# Editing a nanobody against a phage-related protein

Target, phage-related protein: MYTVEFYETSAGESDVWDFLEELRLKSVTNKDARIQYNQMVFYIDLLSKNGTRMPDKITKNINEDIWELRPGNNRVFYFYYRDNTFVLLHHFRKKSMKTPSQEIERAKRERDDYKKRKDADKK

Starting nanobody, numbered sequentially along the chain: EVQLVESGGGLVQPGGSLTLSCAASGFTFRGYFLAWYRQAPGKKRELVAYILLSGATLYMKSVKGRFTISRDNAKNSVYLQMNSLRAEDTAVYYCAADNPESGEAYWGQGTLVTVSS

Structure prediction before any mutation:
Amino acid sequence: MYTVEFYETSAGESDVWDFLEELRLKSVTNKDARIQYNQMVFYIDLLSKNGTRMPDKITKNINEDIWELRPGNNRVFYFYYRDNTFVLLHHFRKKSMKTPSQEIERAKRERDDYKKRKDADKK
Amino acid sequence: EVQLVESGGGLVQPGGSLTLSCAASGFTFRGYFLAWYRQAPGKKRELVAYILLSGATLYMKSVKGRFTISRDNAKNSVYLQMNSLRAEDTAVYYCAADNPESGEAYWGQGTLVTVSS
Repeated sequence: MYTVEFYETSAGESDVWDFLEELRLKSVTNKDARIQYNQMVFYIDLLSKNGTRMPDKITKNINEDIWELRPGNNRVFYFYYRDNTFVLLHHFRKKSMKTPSQEIERAKRERDDYKKRKDADKK
Repeated sequence: EVQLVESGGGLVQPGGSLTLSCAASGFTFRGYFLAWYRQAPGKKRELVAYILLSGATLYMKSVKGRFTISRDNAKNSVYLQMNSLRAEDTAVYYCAADNPESGEAYWGQGTLVTVSS
């Protein structure tokens, strides 16, 4: 079973953690939020259980070591960090069949920031 | 008749520990994701910890390493072990249960944790 972590900026902001929090709170009165929330949490659970060896409709390698979870119409970029850990970077909503290049570039910056700060913490 | 009933809150000094419990009834517990939220006075309710169907656990950064969420499916209960408590952990703590298949979602009534000298 894999550990799942949430990327946080230096200011402590976590796009994916905050999105889950917001969806759950809204899900009491909003059916669309409930559906999105359930899909997000279920797919995160599948990732922690199975790693990346799942059908493309669930998760897919996009670029280099950047992977994409595909819960419904939401997308979550993540990468494998050492010690059986996946790091969730940010989410976005699918608007087309192709992943926008600006989202990929953001995910790369988030990955590099995570690695830089994790390596500094070890020193 | 779904019920989530939190217990174990109280007054504790900084550096102390508490165990929160949440007893569930009225639904098939093992099919639900379980979470703890908290809300401090004048602040938004925030997600603290989550335990998934696989048993995987997720934590907010400020509590990681100090808090442990666990579940006992035989007792229909979810727990939050809180160690190394700080003043900023003062809040009403809420148990939450979510079924990803049915979309059912429930809140408990809350239990107050006060961390003060």

All structures and outcomes here are computed predictions about the interface, and none has been checked by experiment.

## L52K + A96D + G103S

The variant L52K + A96D + G103S is a far poorer predicted binder than the starting design. Originally, binder Leu52 in CDR2 rests against target Ile44 and Asp45. In CDR3, Ala96 grazes target Arg24, and Gly103 has a backbone hydrogen bond to target Arg34. The variant cannot be placed reliably on the target, so its contacts are unknown and no single edit can be blamed.

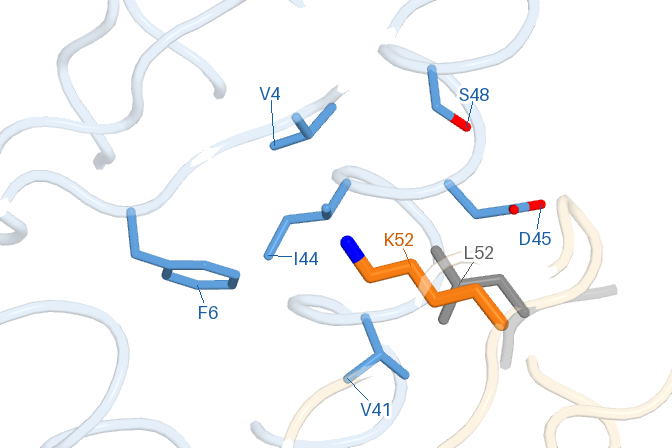
L52K, with the old side chain in gray, the new one in orange, and target residues including Val41, Ile44 and Asp45 in blue. These views use one predicted model apiece and draw its polar contacts as dashes; the text counts only contacts that most of the models share.

## Y50F + S54L + Y106G

With Y50F + S54L + Y106G, predicted binding is about unchanged, and the starting design stays. In CDR2, Phe50 lacks the hydroxyl that bonded to target Tyr37, but it keeps target Val41 and reaches Trp17. Binder Leu54 trades serine's side-chain hydrogen bonds to target Asp45 and Ser48 for packing against Asp45. In CDR3, Gly106 loses a backbone hydrogen bond to target Arg24. Gains and losses may be cancelling.

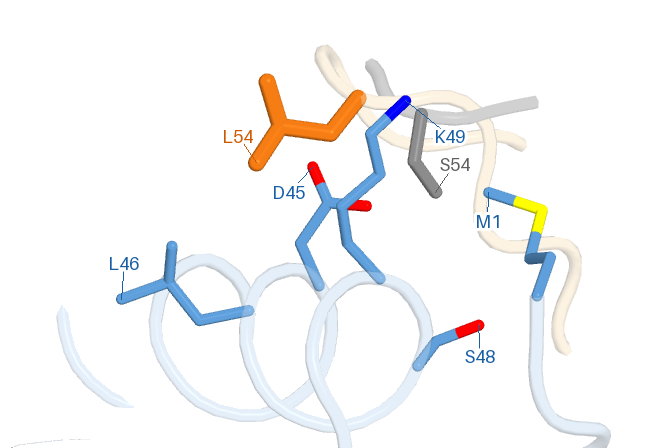
S54L beside target Asp45, Ser48 and Lys49.

## L52V

On its own, L52V makes the nanobody much less likely to bind, by the model. No dependable bound arrangement emerges. Valine is hydrophobic like leucine, but it is shorter and branches closer to the backbone, so it may fail to reach target Ile44 and Asp45 as binder Leu52 does.

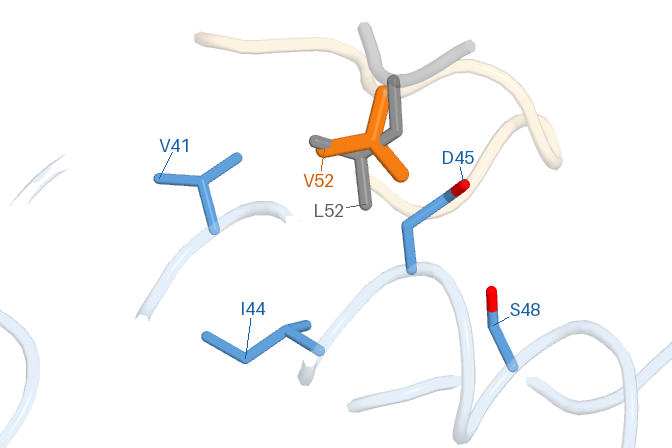
L52V with target Val41, Ile44, Asp45 and Ser48.

## Y50M + L52V + D98M

The combination Y50M + L52V + D98M is far inferior to the starting design by the score, and its placement is uncertain. Methionine cannot reproduce the hydrogen bonds from binder Tyr50 and Asp98 to target Tyr37, or the salt bridge from Asp98 to target Arg24. However, L52V alone already causes a large drop, so the cost of the methionines is unknown.

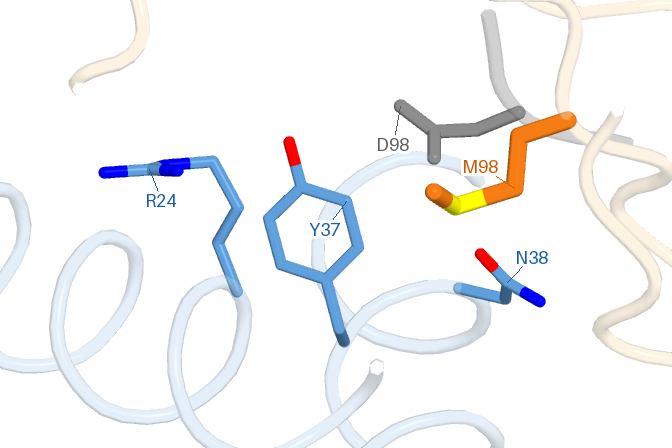
D98M near target Arg24, Tyr37 and Asn38.

## S54L

Taken alone, S54L is about level with the starting design by the score and is not kept. Serine's side-chain hydrogen bonds to target Asp45 and Ser48 disappear, while the backbone bond to Asp45 survives. The leucine lies against target Asp45, Leu46 and Lys49, and binder Ala56 gains a backbone hydrogen bond to Asp45. These new contacts plausibly make up for the lost hydroxyl.

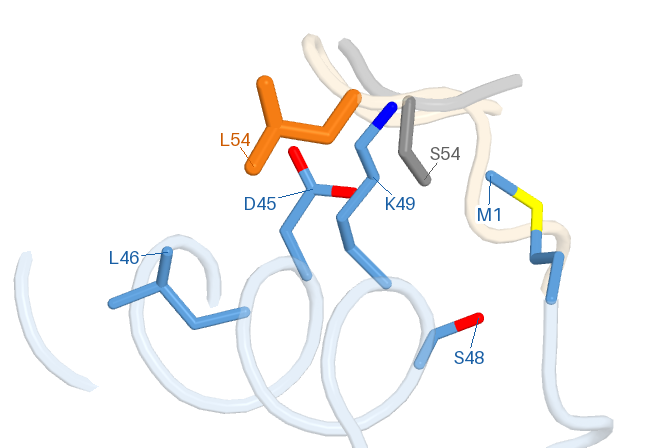
S54L among target Asp45, Leu46, Ser48 and Lys49.

## D98N

D98N is predicted to weaken binding, so the starting design remains. Binder Asp98 in CDR3 forms a salt bridge with target Arg24 and a hydrogen bond with target Tyr37, whereas Asn98 only brushes them. Since asparagine is nearly the same size but neutral, the negative charge is probably what matters here.

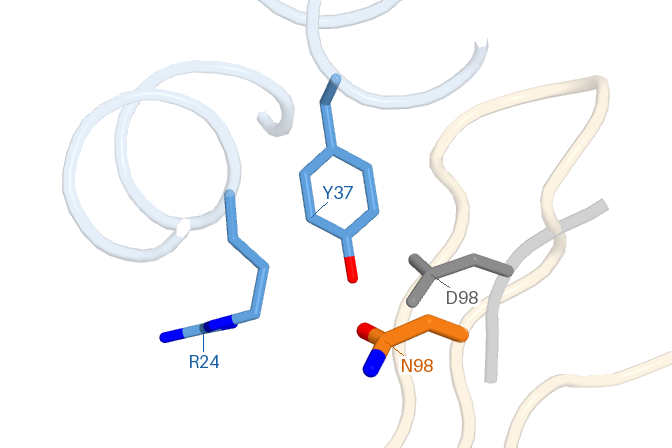
D98N with target Arg24 and Tyr37.

## L53H

L53H gives a much poorer predicted binder than the starting design. Binder Leu53 in CDR2 has only a glancing contact with target Asp45, and the histidine variant yields no trustworthy complex. So slight a contact does not explain the loss, though leucine might help shape the loop.

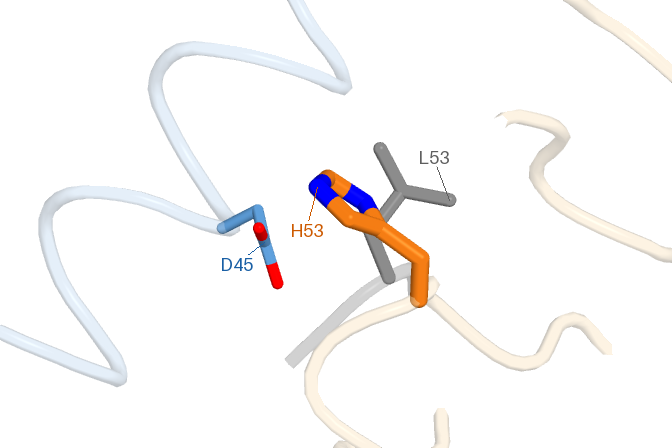
L53H next to target Asp45.

## P100T

P100T is predicted to strengthen binding greatly, and this variant becomes the best design so far. In CDR3, Pro100 leaned on target Phe42, whereas Thr100 sits against target Asn38. The backbone hydrogen bond from binder Gly103 to target Arg34 is lost. A polar threonine may suit Asn38, and removing proline's ring may let the loop settle more comfortably.

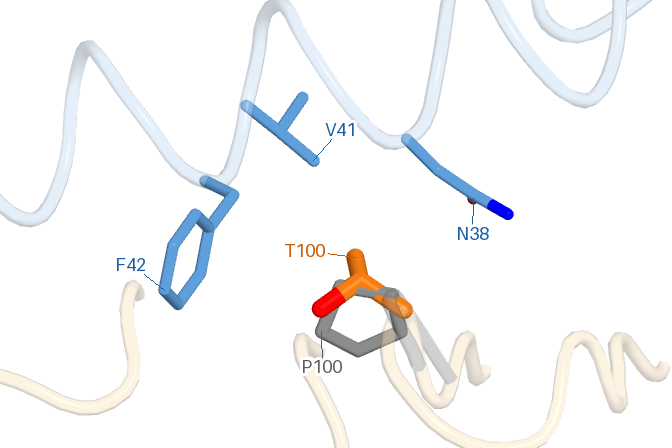
P100T with target Asn38, Val41 and Phe42.

## T100S

By the score, T100S is inferior to the best design so far, and threonine stays. Both residues touch target Asn38. Elsewhere, binder Phe33 gains contact with target Phe42, and binder Ser54 loses its hydrogen bond to target Ser48. Serine keeps the hydroxyl but lacks the methyl group, which suggests that some bulk is useful at position 100.

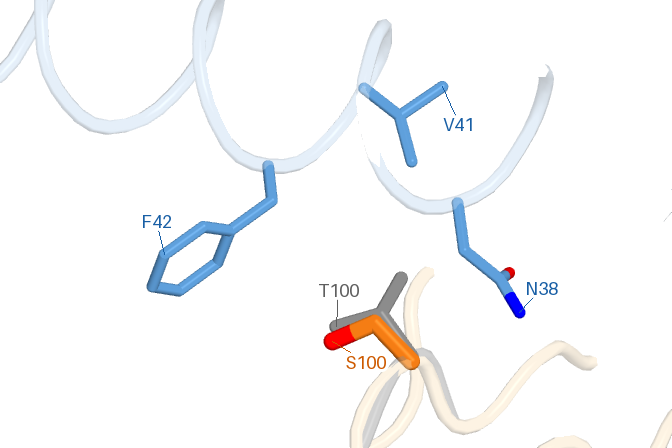
T100S beside target Asn38, Val41 and Phe42.

## L53V

Adding L53V to the P100T design makes it less likely to bind, by the model, and the edit is dropped. In this background, binder Leu53 has a backbone hydrogen bond to target Asp45, which Val53 scarcely reaches. A side chain can influence where its backbone lies, and both valine and histidine may disturb a loop shape that leucine supports.

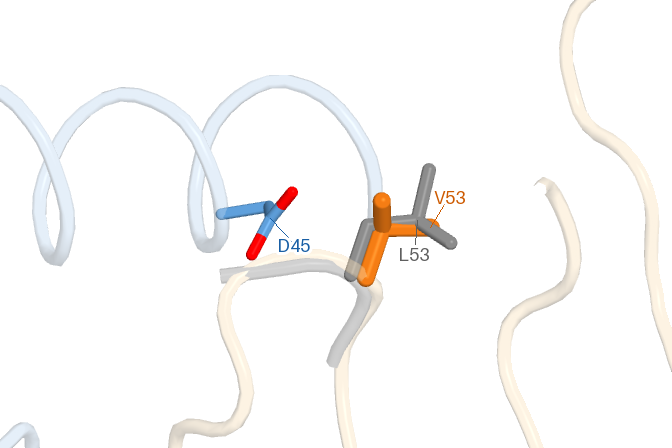
L53V and target Asp45.

## F33R

F33R yields a poorer predicted binder than the P100T design. Binder Phe33 in CDR1 lies against target Val41 and Asp45. Arg33 keeps Val41 and hydrogen-bonds to target Asn38, but the nanobody shifts. Binder Arg45 loses target Leu25, binder Leu52 loses target Ile44, and binder Leu47 loses its backbone bond to target Glu21. The new polar contacts apparently do not repay the disturbed fit.

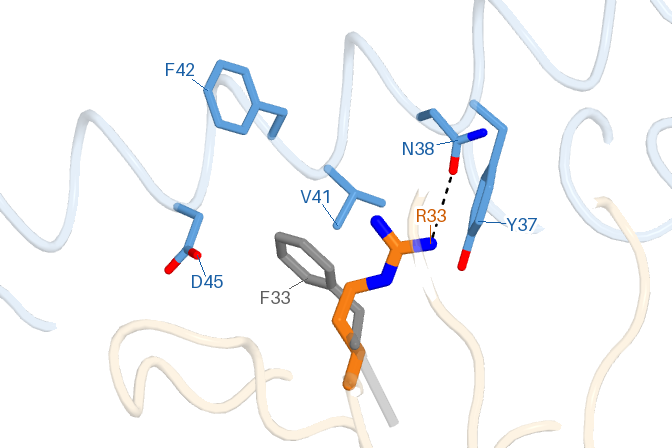
F33R with target Asn38, Val41 and Asp45 among its neighbors.

## D98G

D98G is predicted to weaken binding sharply and is discarded. In the best design so far, binder Asp98 forms salt bridges with target Arg24 and Arg34 and a hydrogen bond with target Tyr37. Glycine makes no lasting contact. Together with D98N, this points to a need for a carboxylate beside the target's arginines.

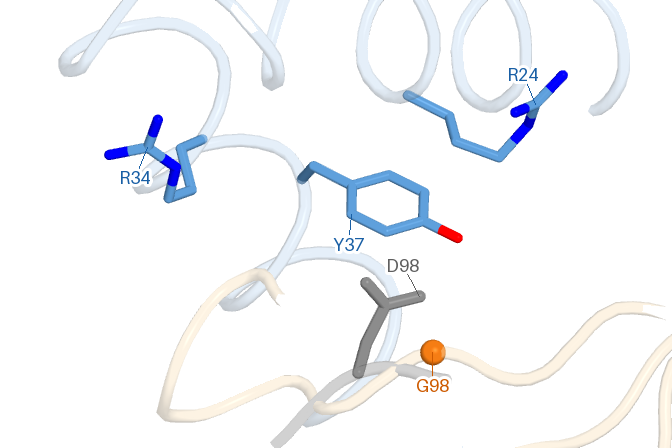
D98G near target Arg24, Arg34 and Tyr37.

## A105L

The A105L variant is far inferior to the P100T design by the score. Ala105 in CDR3 skims target Arg24 and Arg34, and the larger leucine only skims Arg24. Meanwhile, binder framework residues Arg45 and Leu47 lose their packing against target Leu25 and Glu21, respectively. Extra bulk here may nudge the framework out of position.

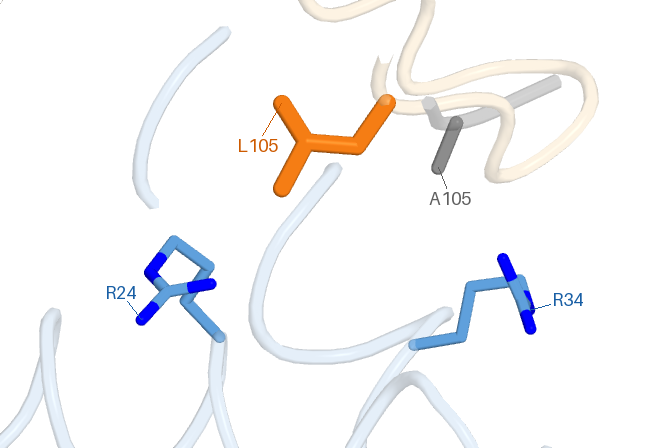
A105L beside target Arg24 and Arg34.

## T57E

T57E makes a better predicted binder and joins P100T in the best design so far. Neither threonine nor glutamate at this CDR2 position has a persistent contact with the target, so the contacts do not explain the gain. A longer-range effect of the added negative charge is one possibility.

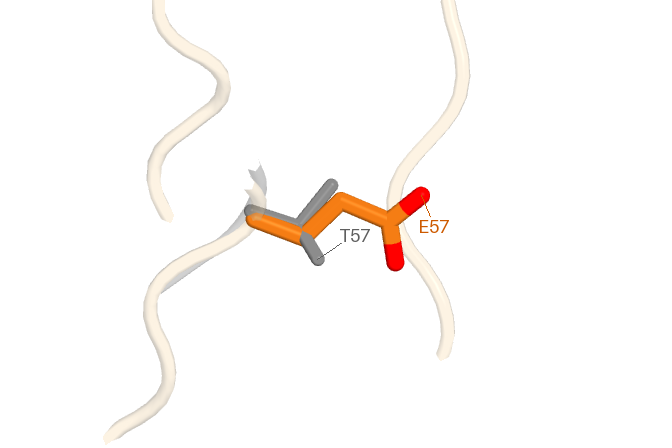
T57E, with no target residue close enough to be drawn.

## R30S + Y32F + A105G

With R30S + Y32F + A105G, the nanobody is more likely to bind, by the model, and all three edits are carried forward. CDR1 positions 30 and 32 have no stable target contact before or after. Binder Gly105 lightly touches target Arg24 and Arg34, where alanine in this background grazed only Arg24. A preference for a small residue would fit the A105L result, but the gain cannot be assigned to any one edit.

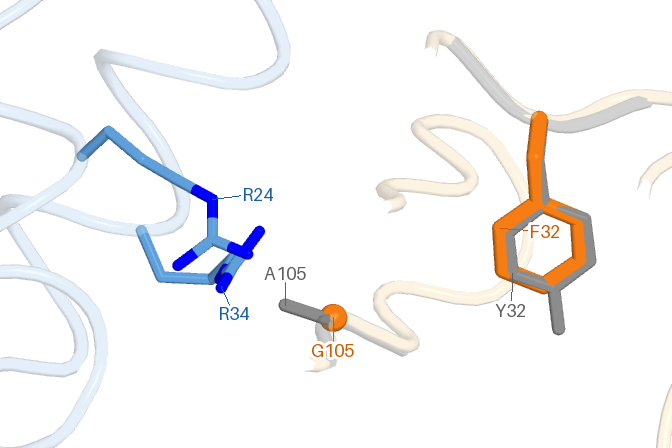
A105G and Y32F, with target Arg24 and Arg34.

## F33S + L53N + G105E

F33S + L53N + G105E is predicted to weaken binding severely, and none of these edits is kept. The model finds no convincing complex. Serine removes the ring that met target Val41 and Asp45, asparagine replaces the leucine whose backbone bonded to Asp45, and glutamate adds bulk and charge near target Arg24 and Arg34. Each position has already proved sensitive to another edit, so any could contribute.

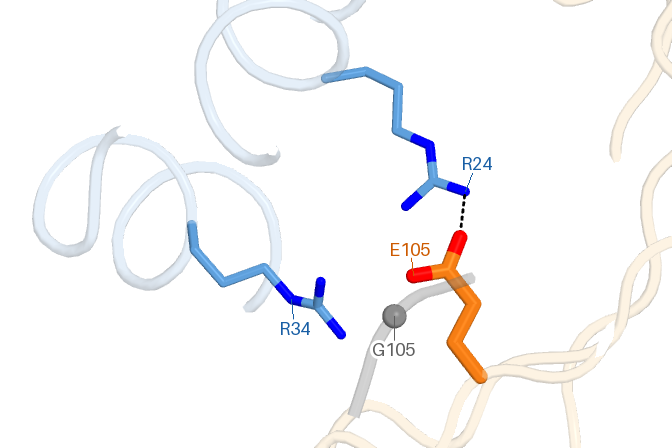
G105E near target Arg24 and Arg34.

## T100Y

T100Y leaves predicted binding about the same, so Thr100 is retained. Binder Tyr100 keeps the contact with target Asn38 and adds Phe42, while binder Gly103 regains its backbone bond to target Arg34. Other packing is rearranged: binder Tyr50, for example, trades target Val41 for Trp17, and binder Leu52 loses target Ile44. There appears to be room for a ring here, without a net benefit.

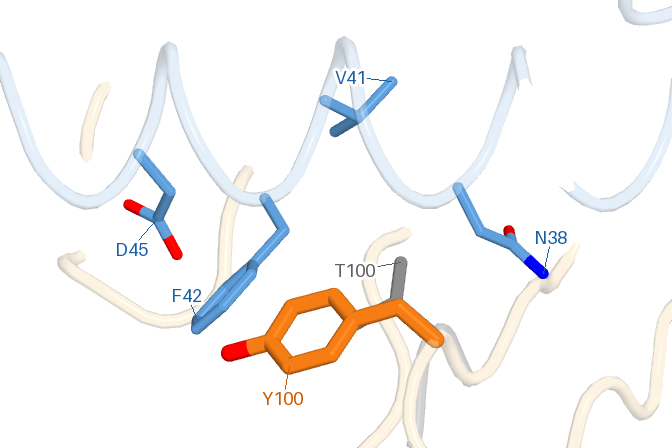
T100Y with target Asn38, Val41, Phe42 and Asp45.

## R30S + Y32F + T57E + P100T + A105G

The best design overall carries R30S + Y32F + T57E + P100T + A105G. It is a far better predicted binder than the start, and its interface is modelled with confidence.

Final sequence: EVQLVESGGGLVQPGGSLTLSCAASGFTFSGFFLAWYRQAPGKKRELVAYILLSGAELYMKSVKGRFTISRDNAKNSVYLQMNSLRAEDTAVYYCAADNTESGEGYWGQGTLVTVSS

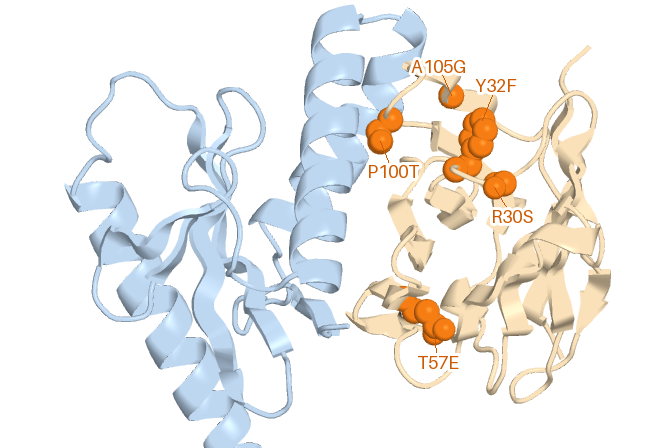
The whole final complex, with the target in pale blue, the binder in pale orange, and the side chains that differ from the start as orange spheres.

## What this target wants from a binder

The predictions favor aspartate at binder position 98, where it pairs with target Arg24 and Arg34 and bonds to target Tyr37. Along the target helix bearing Val41, Ile44 and Asp45, they favor aromatic residues at binder positions 33 and 50 and leucines at 52 and 53. Position 54 accepts serine or leucine. At position 100, facing target Asn38, threonine does better than proline or serine, and tyrosine does about as well as threonine. Position 105 seems best kept small, and Glu57 helps without a steady contact.

The framework also carries part of the modelled interface, although these positions go untested. Binder Tyr37, Arg45 and Trp107 cover the patch at target Arg24 and Leu25, and binder Leu47 and Met60 join Leu58 of CDR2 around target Trp17. Binder Lys61 and Lys64 form salt bridges with target Glu8 and Glu5, respectively.

In the binder, the predictions argue against removing the charge at 98, shortening Leu52, replacing Leu53, putting arginine at 33, or adding bulk at 105.